# A nanobody on the carrier domain of OpdA

The starting design is a nanobody modelled against the carrier domain of OpdA, a hybrid PKS-NRPS synthetase from Penicillium oxalicum.

Target: PKLSLRQSELRILWEKVLPPTSHPLMAESDFFLEGGNSLRLLKLQHAIKESMGTSITTRELYEASTLQKMTMLVDLER

Starting nanobody: EVQLVESGGGLVQPGGSLRLSCAASGRTDGILATGWFRQAPGKGRELVASISGDGSSTYYPDSVEGRFTISRDNAKRMVYLQMNSLRAEDTAVYYCAALARRRGGGMDLYWGQGTQVTVSS

Predicted complex (target, then binder):
Amino acid sequence: PKLSLRQSELRILWEKVLPPTSHPLMAESDFFLEGGNSLRLLKLQHAIKESMGTSITTRELYEASTLQKMTMLVDLER
Amino acid sequence: EVQLVESGGGLVQPGGSLRLSCAASGRTDGILATGWFRQAPGKGRELVASISGDGSSTYYPDSVEGRFTISRDNAKRMVYLQMNSLRAEDTAVYYCAALARRRGGGMDLYWGQGTQVTVSS
């Protein structure tokens, strides 16, 4: 599957905060179905700020919880 | 749900201009942001312009900054991409996309079907 460069960048951050998985994360993968929770979302929020320079609320991240939606949110909130 | 339809693609010489249009219909009141993406053969989709739902913020990557302008017409439910000083590397299928808040929480991402832009002498 071809992820965009930005999707791949965000996927790396997801992998840092999520438990290990036996399958690759894809554009349609959902953060919470892949083992995310409220604490991990806070860690992800911090990682996005530090690595991608964008401040996004946890509510917004929760509401755009798939990789592709979250990437678009990060890009459009720049 | 939101439906998006792109138009305005075509063949243009290097240095030329095109204006792409994205018509939105359906429940457009929840749109938080609209963007234009492009996809060249063998590559992933990349964002080339975005505009917030109220029009107050825009974003462009370095590759198109100064050449592309996104705008919106709320009365017509249209978003436009003005592309100037076109180059061969701008050749791609261009997609309109909208991020919209769902009733009851969550967000949905909507895509148009795409419009081809070819820059060739």
């Amino acid at each position: 599957p071809k992820l965009s460069l930005r999707q791949s960048e965000l996927r790396i951050l997801w992998e840092k905060v999520l438990p290990p998985t036996s399958h690759p994360l894809m554009a349609e993968s959902d953060f919470f179905l892949e083992g995310g929770n409220s604490l991990r979302l806070l860690k992800l929020q911090h990682a996005i700020k530090e690595s991608m320079g964008t401040s996004i609320t946890t509510r917004e991240l929760y509401e755009a919880s798939t990789l592709q939606k979250m990437t678009m949110l990060v890009d459009l909130e720049r | 749900e939101v439906q998006l339809v792109e138009s305005g693609g075509g063949l243009v010489q290097p240095g030329g201009s095109l204006r792409l249009s994205c018509a939105a219909s359906g429940r457009t009141d929840g749109i938080l942001a609209t963007g234009w993406f492009r996809q060249a053969p063998g590559k992933g989709r990349e964002l080339v312009a975005s505009i917030s739902g109220d029009g107050s913020s825009t974003y462009y990557p370095d590759s198109v900054e100064g050449r592309f302008t996104i705008s919106r017409d709320n009365a017509k439910r249209m978003v436009y991409l003005q592309m100037n000083s076109l180059r061969a590397e701008d050749t791609a299928v261009y997609y309109c996309a909208a991020l919209a808040r769902r009733r009851g929480g969550g967000m949905d991402l909507y895509w148009g079907q795409g419009t081809q832009v070819t820059v060739s002498s």

Numbering is sequential along each chain, rather than by an antibody scheme. All structures and binding effects described here are computed, and none is measured.

The nanobody lies along a helix near the target's C-terminus. Its F37, A97 and L109 rest on target M72, its A33 and S50 on target L76, and its L99 on target L73. CDR3 also reaches the target's charged E63 and K69. Each step mutates the working design, the best so far, and is compared with it.

## Along the C-terminal helix

Nanobody D108 forms a salt bridge with target K69. When D108→I is introduced, predicted binding declines, and the starting design stays. No reliable pose emerges; losing the charge pair is one possible cause.

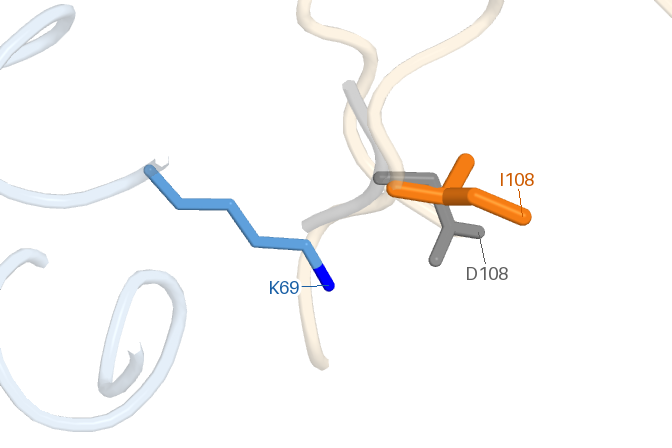
D108→I beside target K69, with the old side chain gray, the new one orange and target residues blue. Dashes in these pictures mark polar contacts in a single prediction; the description keeps to bonds found in a majority of the models.

The next step pairs A33→G, in CDR1 against target L76, with S57→K, at a CDR2 position without steady contact. The predicted verdict is favorable, and both mutations enter the working design. K57 lies against target E77 and forms a salt bridge with it, while G33 only grazes L76 and nanobody S50 loses its packing there. The new charge pair may outweigh the lost packing, though neither mutation is tested alone.

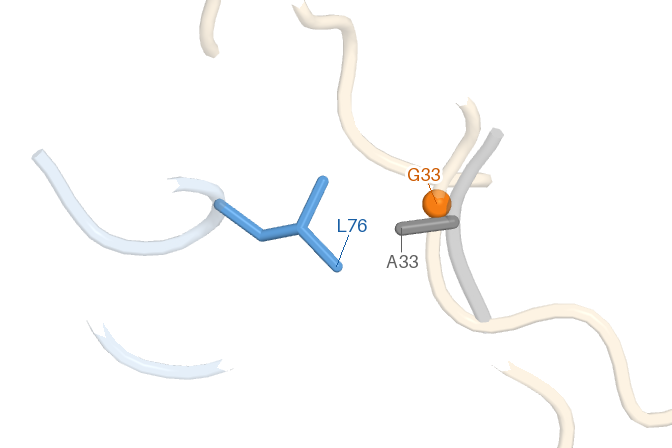
A33→G beside target L76.

Nanobody I51 just brushes target L76. What I51→D does is lower the computed affinity, so isoleucine stays. D51 has no steady contact, although nanobody A97 settles against target M72. Position 51 usually faces a nanobody's core, where a charge could disturb CDR2.

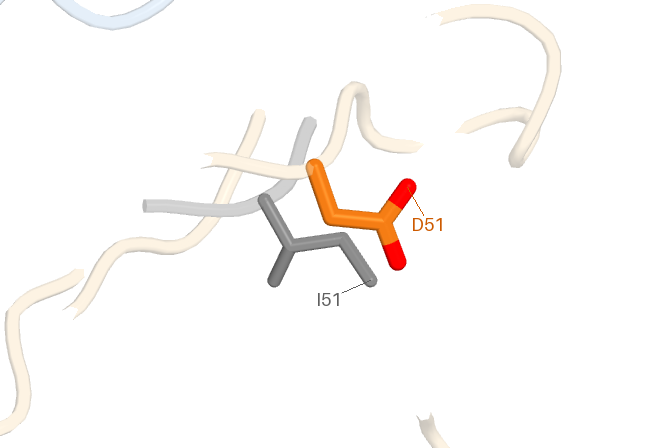
I51→D, with no target residue close enough to show.

## CDR3 and the charged patch

D108→I now returns in the updated working design, where D108 still pairs with target K69. Predicted binding again declines, and aspartate is kept. I108 hardly reaches K69. Nanobody R102 no longer sits near that lysine's like charge, but this relief apparently cannot make up for the salt bridge.

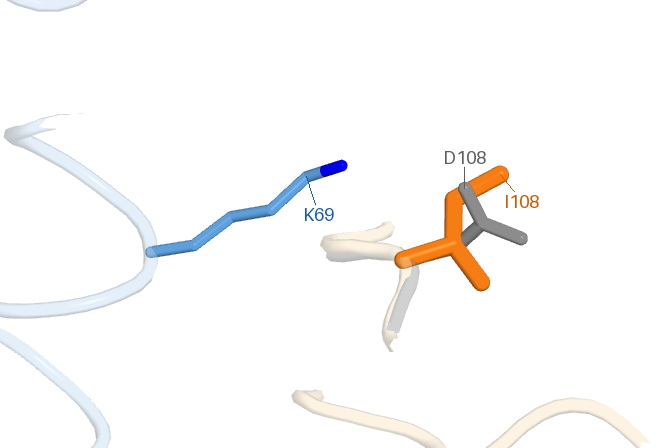
D108→I in the updated design, beside target K69.

Nanobody R101 bridges to target E63 while lying near the positive target R59. For R101→D, the computed verdict is unfavorable, and arginine remains. D101 puts a negative charge near E63, probably turning attraction into repulsion.

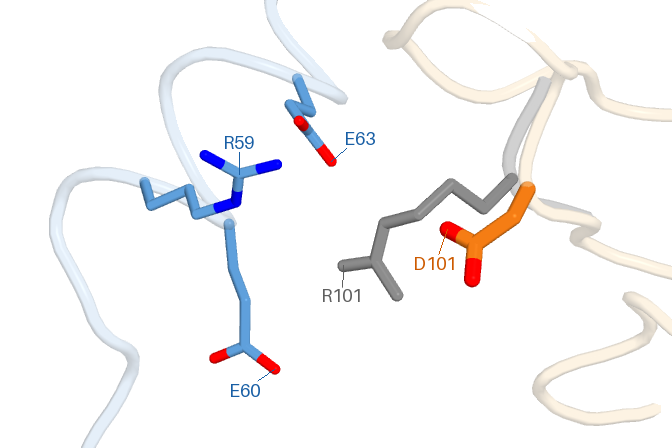
R101→D with target R59, E60 and E63.

Nanobody G105 skims target E63. G105→S leaves predicted affinity about unchanged and is not adopted. Serine only brushes target Y62 and E63, suggesting room for a small side chain but little to gain from it.

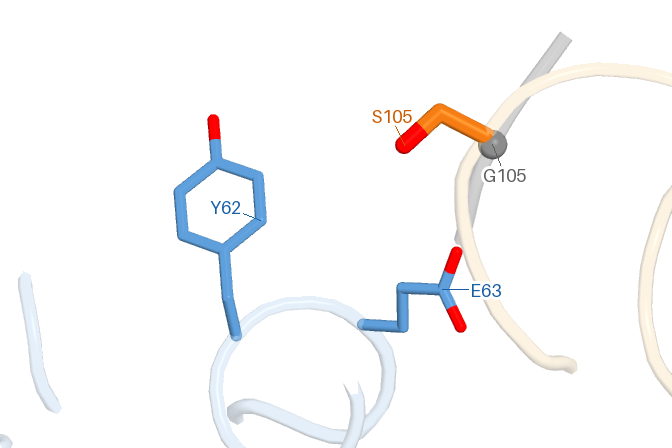
G105→S near target Y62 and E63.

T34→I alters a CDR1 residue in faint contact with target M72 and L76, while R101→T replaces the partner of target E63. With both introduced, modelled binding declines, and neither is kept. I34 remains just as marginal, and T101 makes no steady contact. The missing salt bridge is a plausible cause, though the effects are not separated.

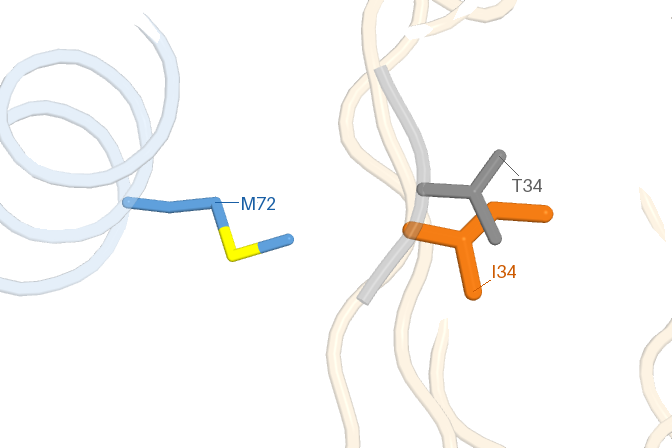
T34→I near target M72.

I51→R, at the fringe of target L76, comes with R101→K, opposite target E63. The predicted verdict is unfavorable, and the pair is dropped. K101 keeps the salt bridge and escapes target R59, while R51 still only grazes L76. These contacts do not explain the decline; a charge at 51 may again be poorly tolerated.

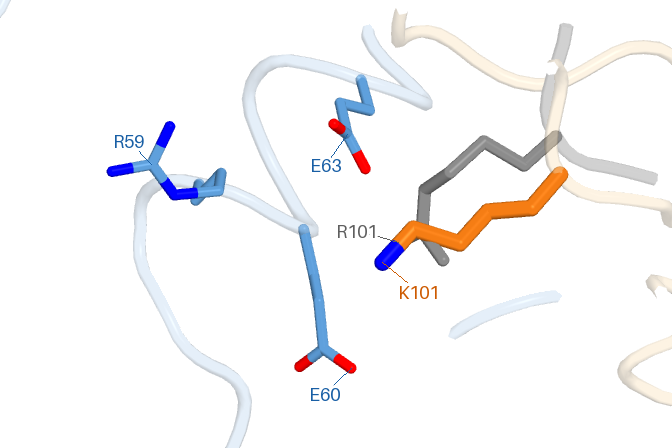
R101→K with target R59, E60 and E63.

## Around target M72 and the helix end

Nanobody A97 lightly touches target M72. A97→I lowers the expected affinity, so alanine stays. Despite its size, I97 makes no steady contact, and its branched side chain may fit poorly among neighboring nanobody residues.

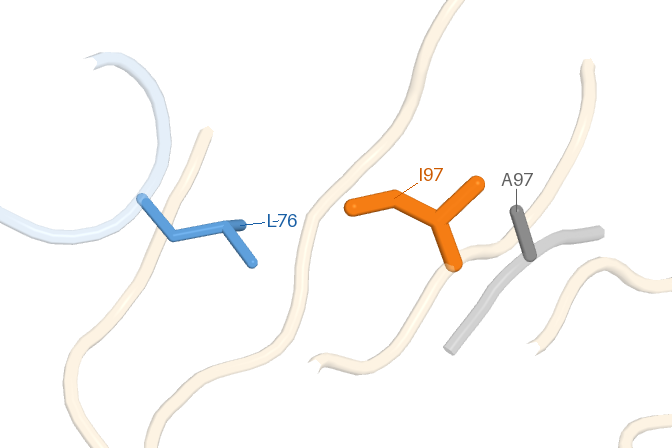
A97→I with target L76.

Nanobody Y59 lies against the target's terminal R78 and hydrogen-bonds to it. When Y59→W is introduced, predicted binding improves, and tryptophan joins the working design. W59 keeps the packing without the hydrogen bond, which suggests that a broad aromatic face is worth more here than a hydroxyl.

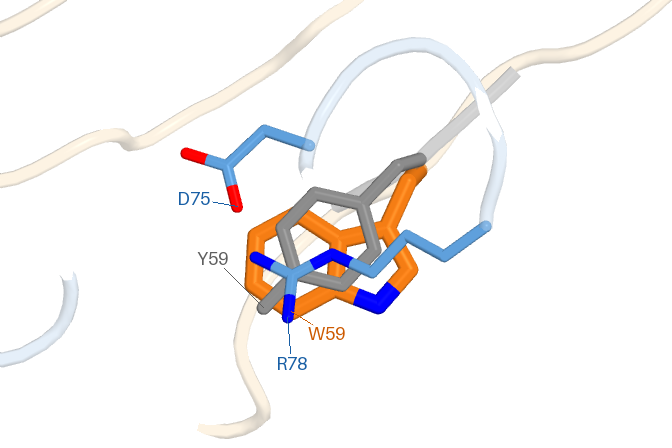
Y59→W with target D75 and R78.

G33→S and A97→D change two small residues that graze target M72, with G33 also near target L76. The computed verdict is strongly unfavorable, and both are discarded. The variant has no dependable pose. Burying a carboxylate beside methionine could be costly, but serine may share the blame.

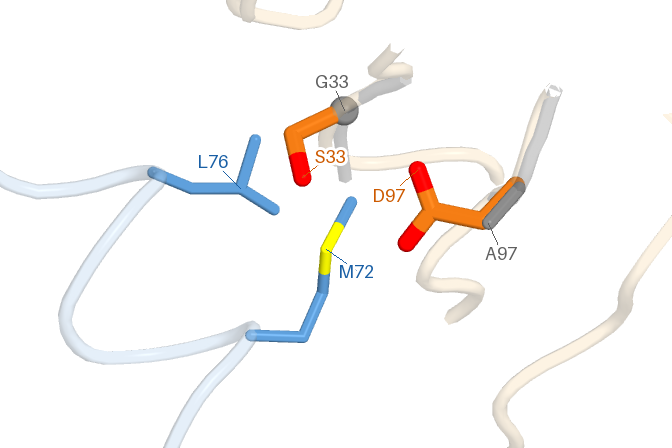
G33→S and A97→D laid onto the earlier design's pose, with target M72 and L76.

S50→Y enlarges a residue that brushes target D75 and L76, and A97→N alters the light contact with target M72. Together they sharply lower predicted affinity, and neither is retained. Again the pose is uncertain. Tyrosine may crowd the helix, or asparagine may be too large and polar for its site.

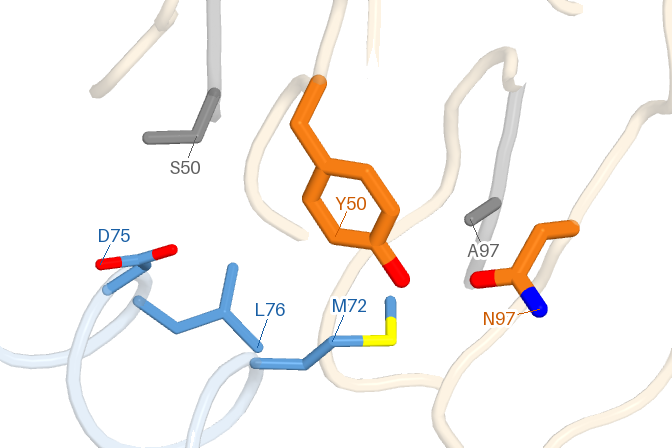
S50→Y and A97→N with target M72, D75 and L76.

W59→Y restores the earlier residue against target R78, while L109→D replaces a leucine resting on target Q68 and M72. Modelled binding falls steeply, so the working design stands. Y59 regains its hydrogen bond, but D109 packs only on M72. Elsewhere, nanobody G42 loses a backbone hydrogen bond to target K2, and packing along the helix rearranges. The drop exceeds the earlier gain from tryptophan, which casts suspicion on the aspartate.

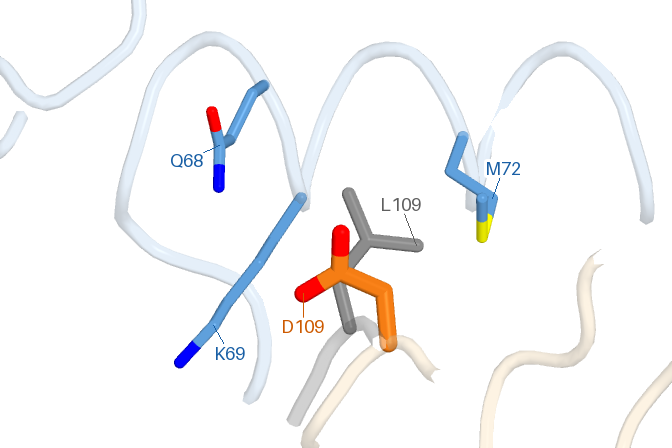
L109→D with target Q68, K69 and M72.

## CDR3 and CDR1 against the helical face

Nanobody M107 nestles against target E63 and L73, and its backbone hydrogen-bonds to the E63 backbone and to target K69. For M107→R, the predicted verdict is strongly unfavorable, and methionine stays. No convincing pose is found. Despite the acidic residues nearby, the site may be too confined and nonpolar for arginine.

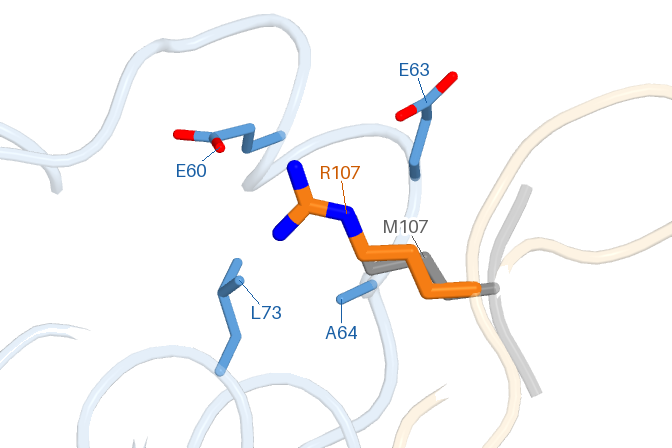
M107→R laid onto the earlier design's pose, with target E60, E63, A64 and L73.

M107→L puts a different hydrophobic residue into the same site between target E63 and L73. It greatly lowers computed affinity and is set aside. This pose is also unreliable. Hydrophobicity alone seems insufficient: methionine's slender, flexible chain may be what lets the backbone reach its hydrogen-bond partners.

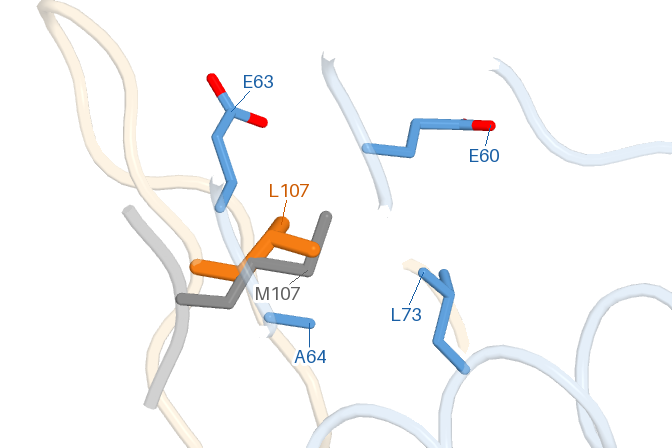
M107→L with target E60, E63, A64 and L73.

When D108→Y replaces the salt-bridge partner of target K69, predicted binding declines sharply, and aspartate remains. The variant cannot be placed with confidence. Like isoleucine, tyrosine removes the charge, and its ring may also disrupt the loop.

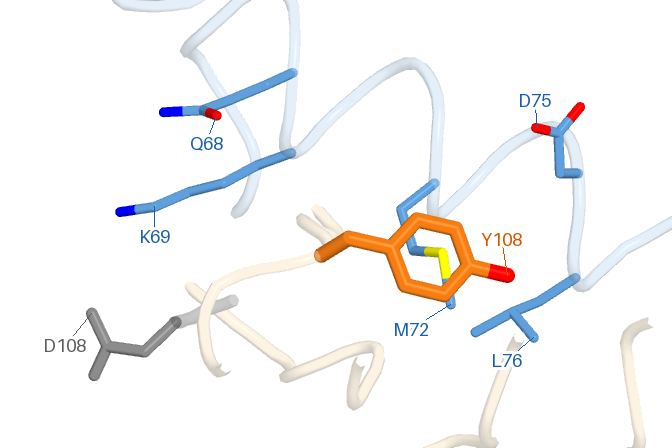
D108→Y laid onto the earlier design's pose, with target Q68, K69, M72, D75 and L76.

Nanobody G33 makes only glancing contact with target M72 and L76. For G33→I, the computed verdict is favorable, and isoleucine is carried forward. I33 packs against target M72, L73 and L76 together, probably filling a hydrophobic gap. Nanobody K57 gains packing on target L76 and E77, and W59 reaches target R6. Meanwhile, nanobody L47 and L99 lose their packing on target D75 and L76, respectively. The D108 salt bridge also disappears, so that pair is apparently dispensable in this pose.

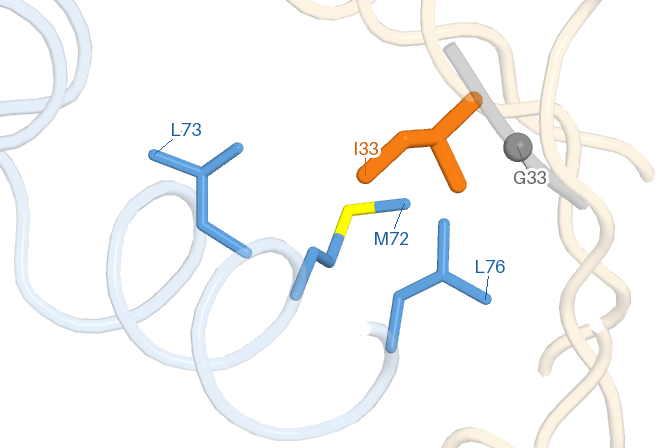
G33→I with target M72, L73 and L76.

Nanobody L109 now rests on target Q68, K69 and M72. On its own, L109→D greatly lowers predicted affinity, so leucine is kept. No trustworthy pose remains. Even with a lysine nearby, the position appears to need nonpolar packing, which fits the earlier double mutation.

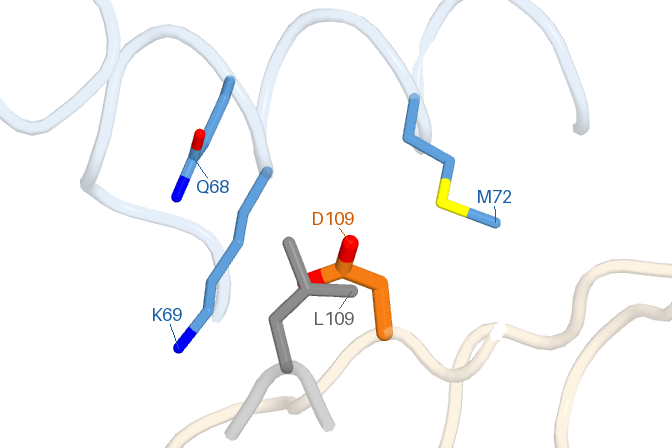
L109→D with target Q68, K69 and M72.

Nanobody A100 has no steady target contact. When A100→V is introduced, modelled binding holds about steady, and the working design is unchanged. Valine also stays clear of the target. Nanobody G106 gains a backbone hydrogen bond to target E63, without evident benefit.

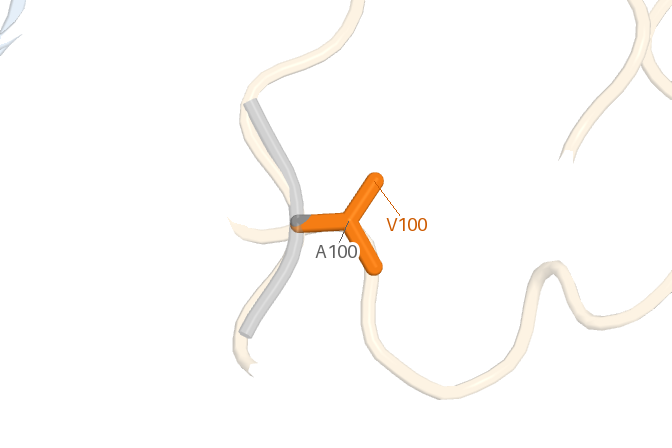
A100→V, with no target residue close enough to show.

## What the target asks of a binder

The best design differs from the start by A33→I, S57→K and Y59→W. Its predicted binding is far better, and its interface is modelled with confidence.

Final nanobody: EVQLVESGGGLVQPGGSLRLSCAASGRTDGILITGWFRQAPGKGRELVASISGDGSKTWYPDSVEGRFTISRDNAKRMVYLQMNSLRAEDTAVYYCAALARRRGGGMDLYWGQGTQVTVSS

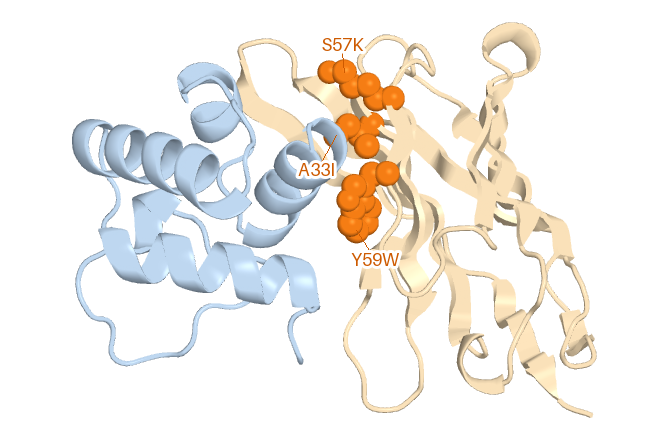
The final complex, with the target pale blue, the nanobody pale orange and side chains that differ from the start as orange spheres.

The predictions favor hydrophobic cover for the target's M72, L73 and L76. Isoleucine at nanobody position 33 meets all three, while F37 and L109 also cover M72. At the helix end, they favor tryptophan at nanobody position 59, which finally rests on target R6, D75 and L76. In CDR3, they favor methionine at 107, packed on target E63 and A64 with its backbone hydrogen bonds intact.

Around this core, the favored design sets positive residues opposite target glutamates: R101 for E63, and K57, never tested alone, for E77. Aspartate at nanobody position 108 fares better than isoleucine or tyrosine, although its salt bridge is absent from the final model.

The predictions argue against an acid at nanobody position 101 or 109, a charge at 51, anything tried in place of alanine at 97, and arginine or leucine at 107. Small changes at 100 and 105 make little computed difference.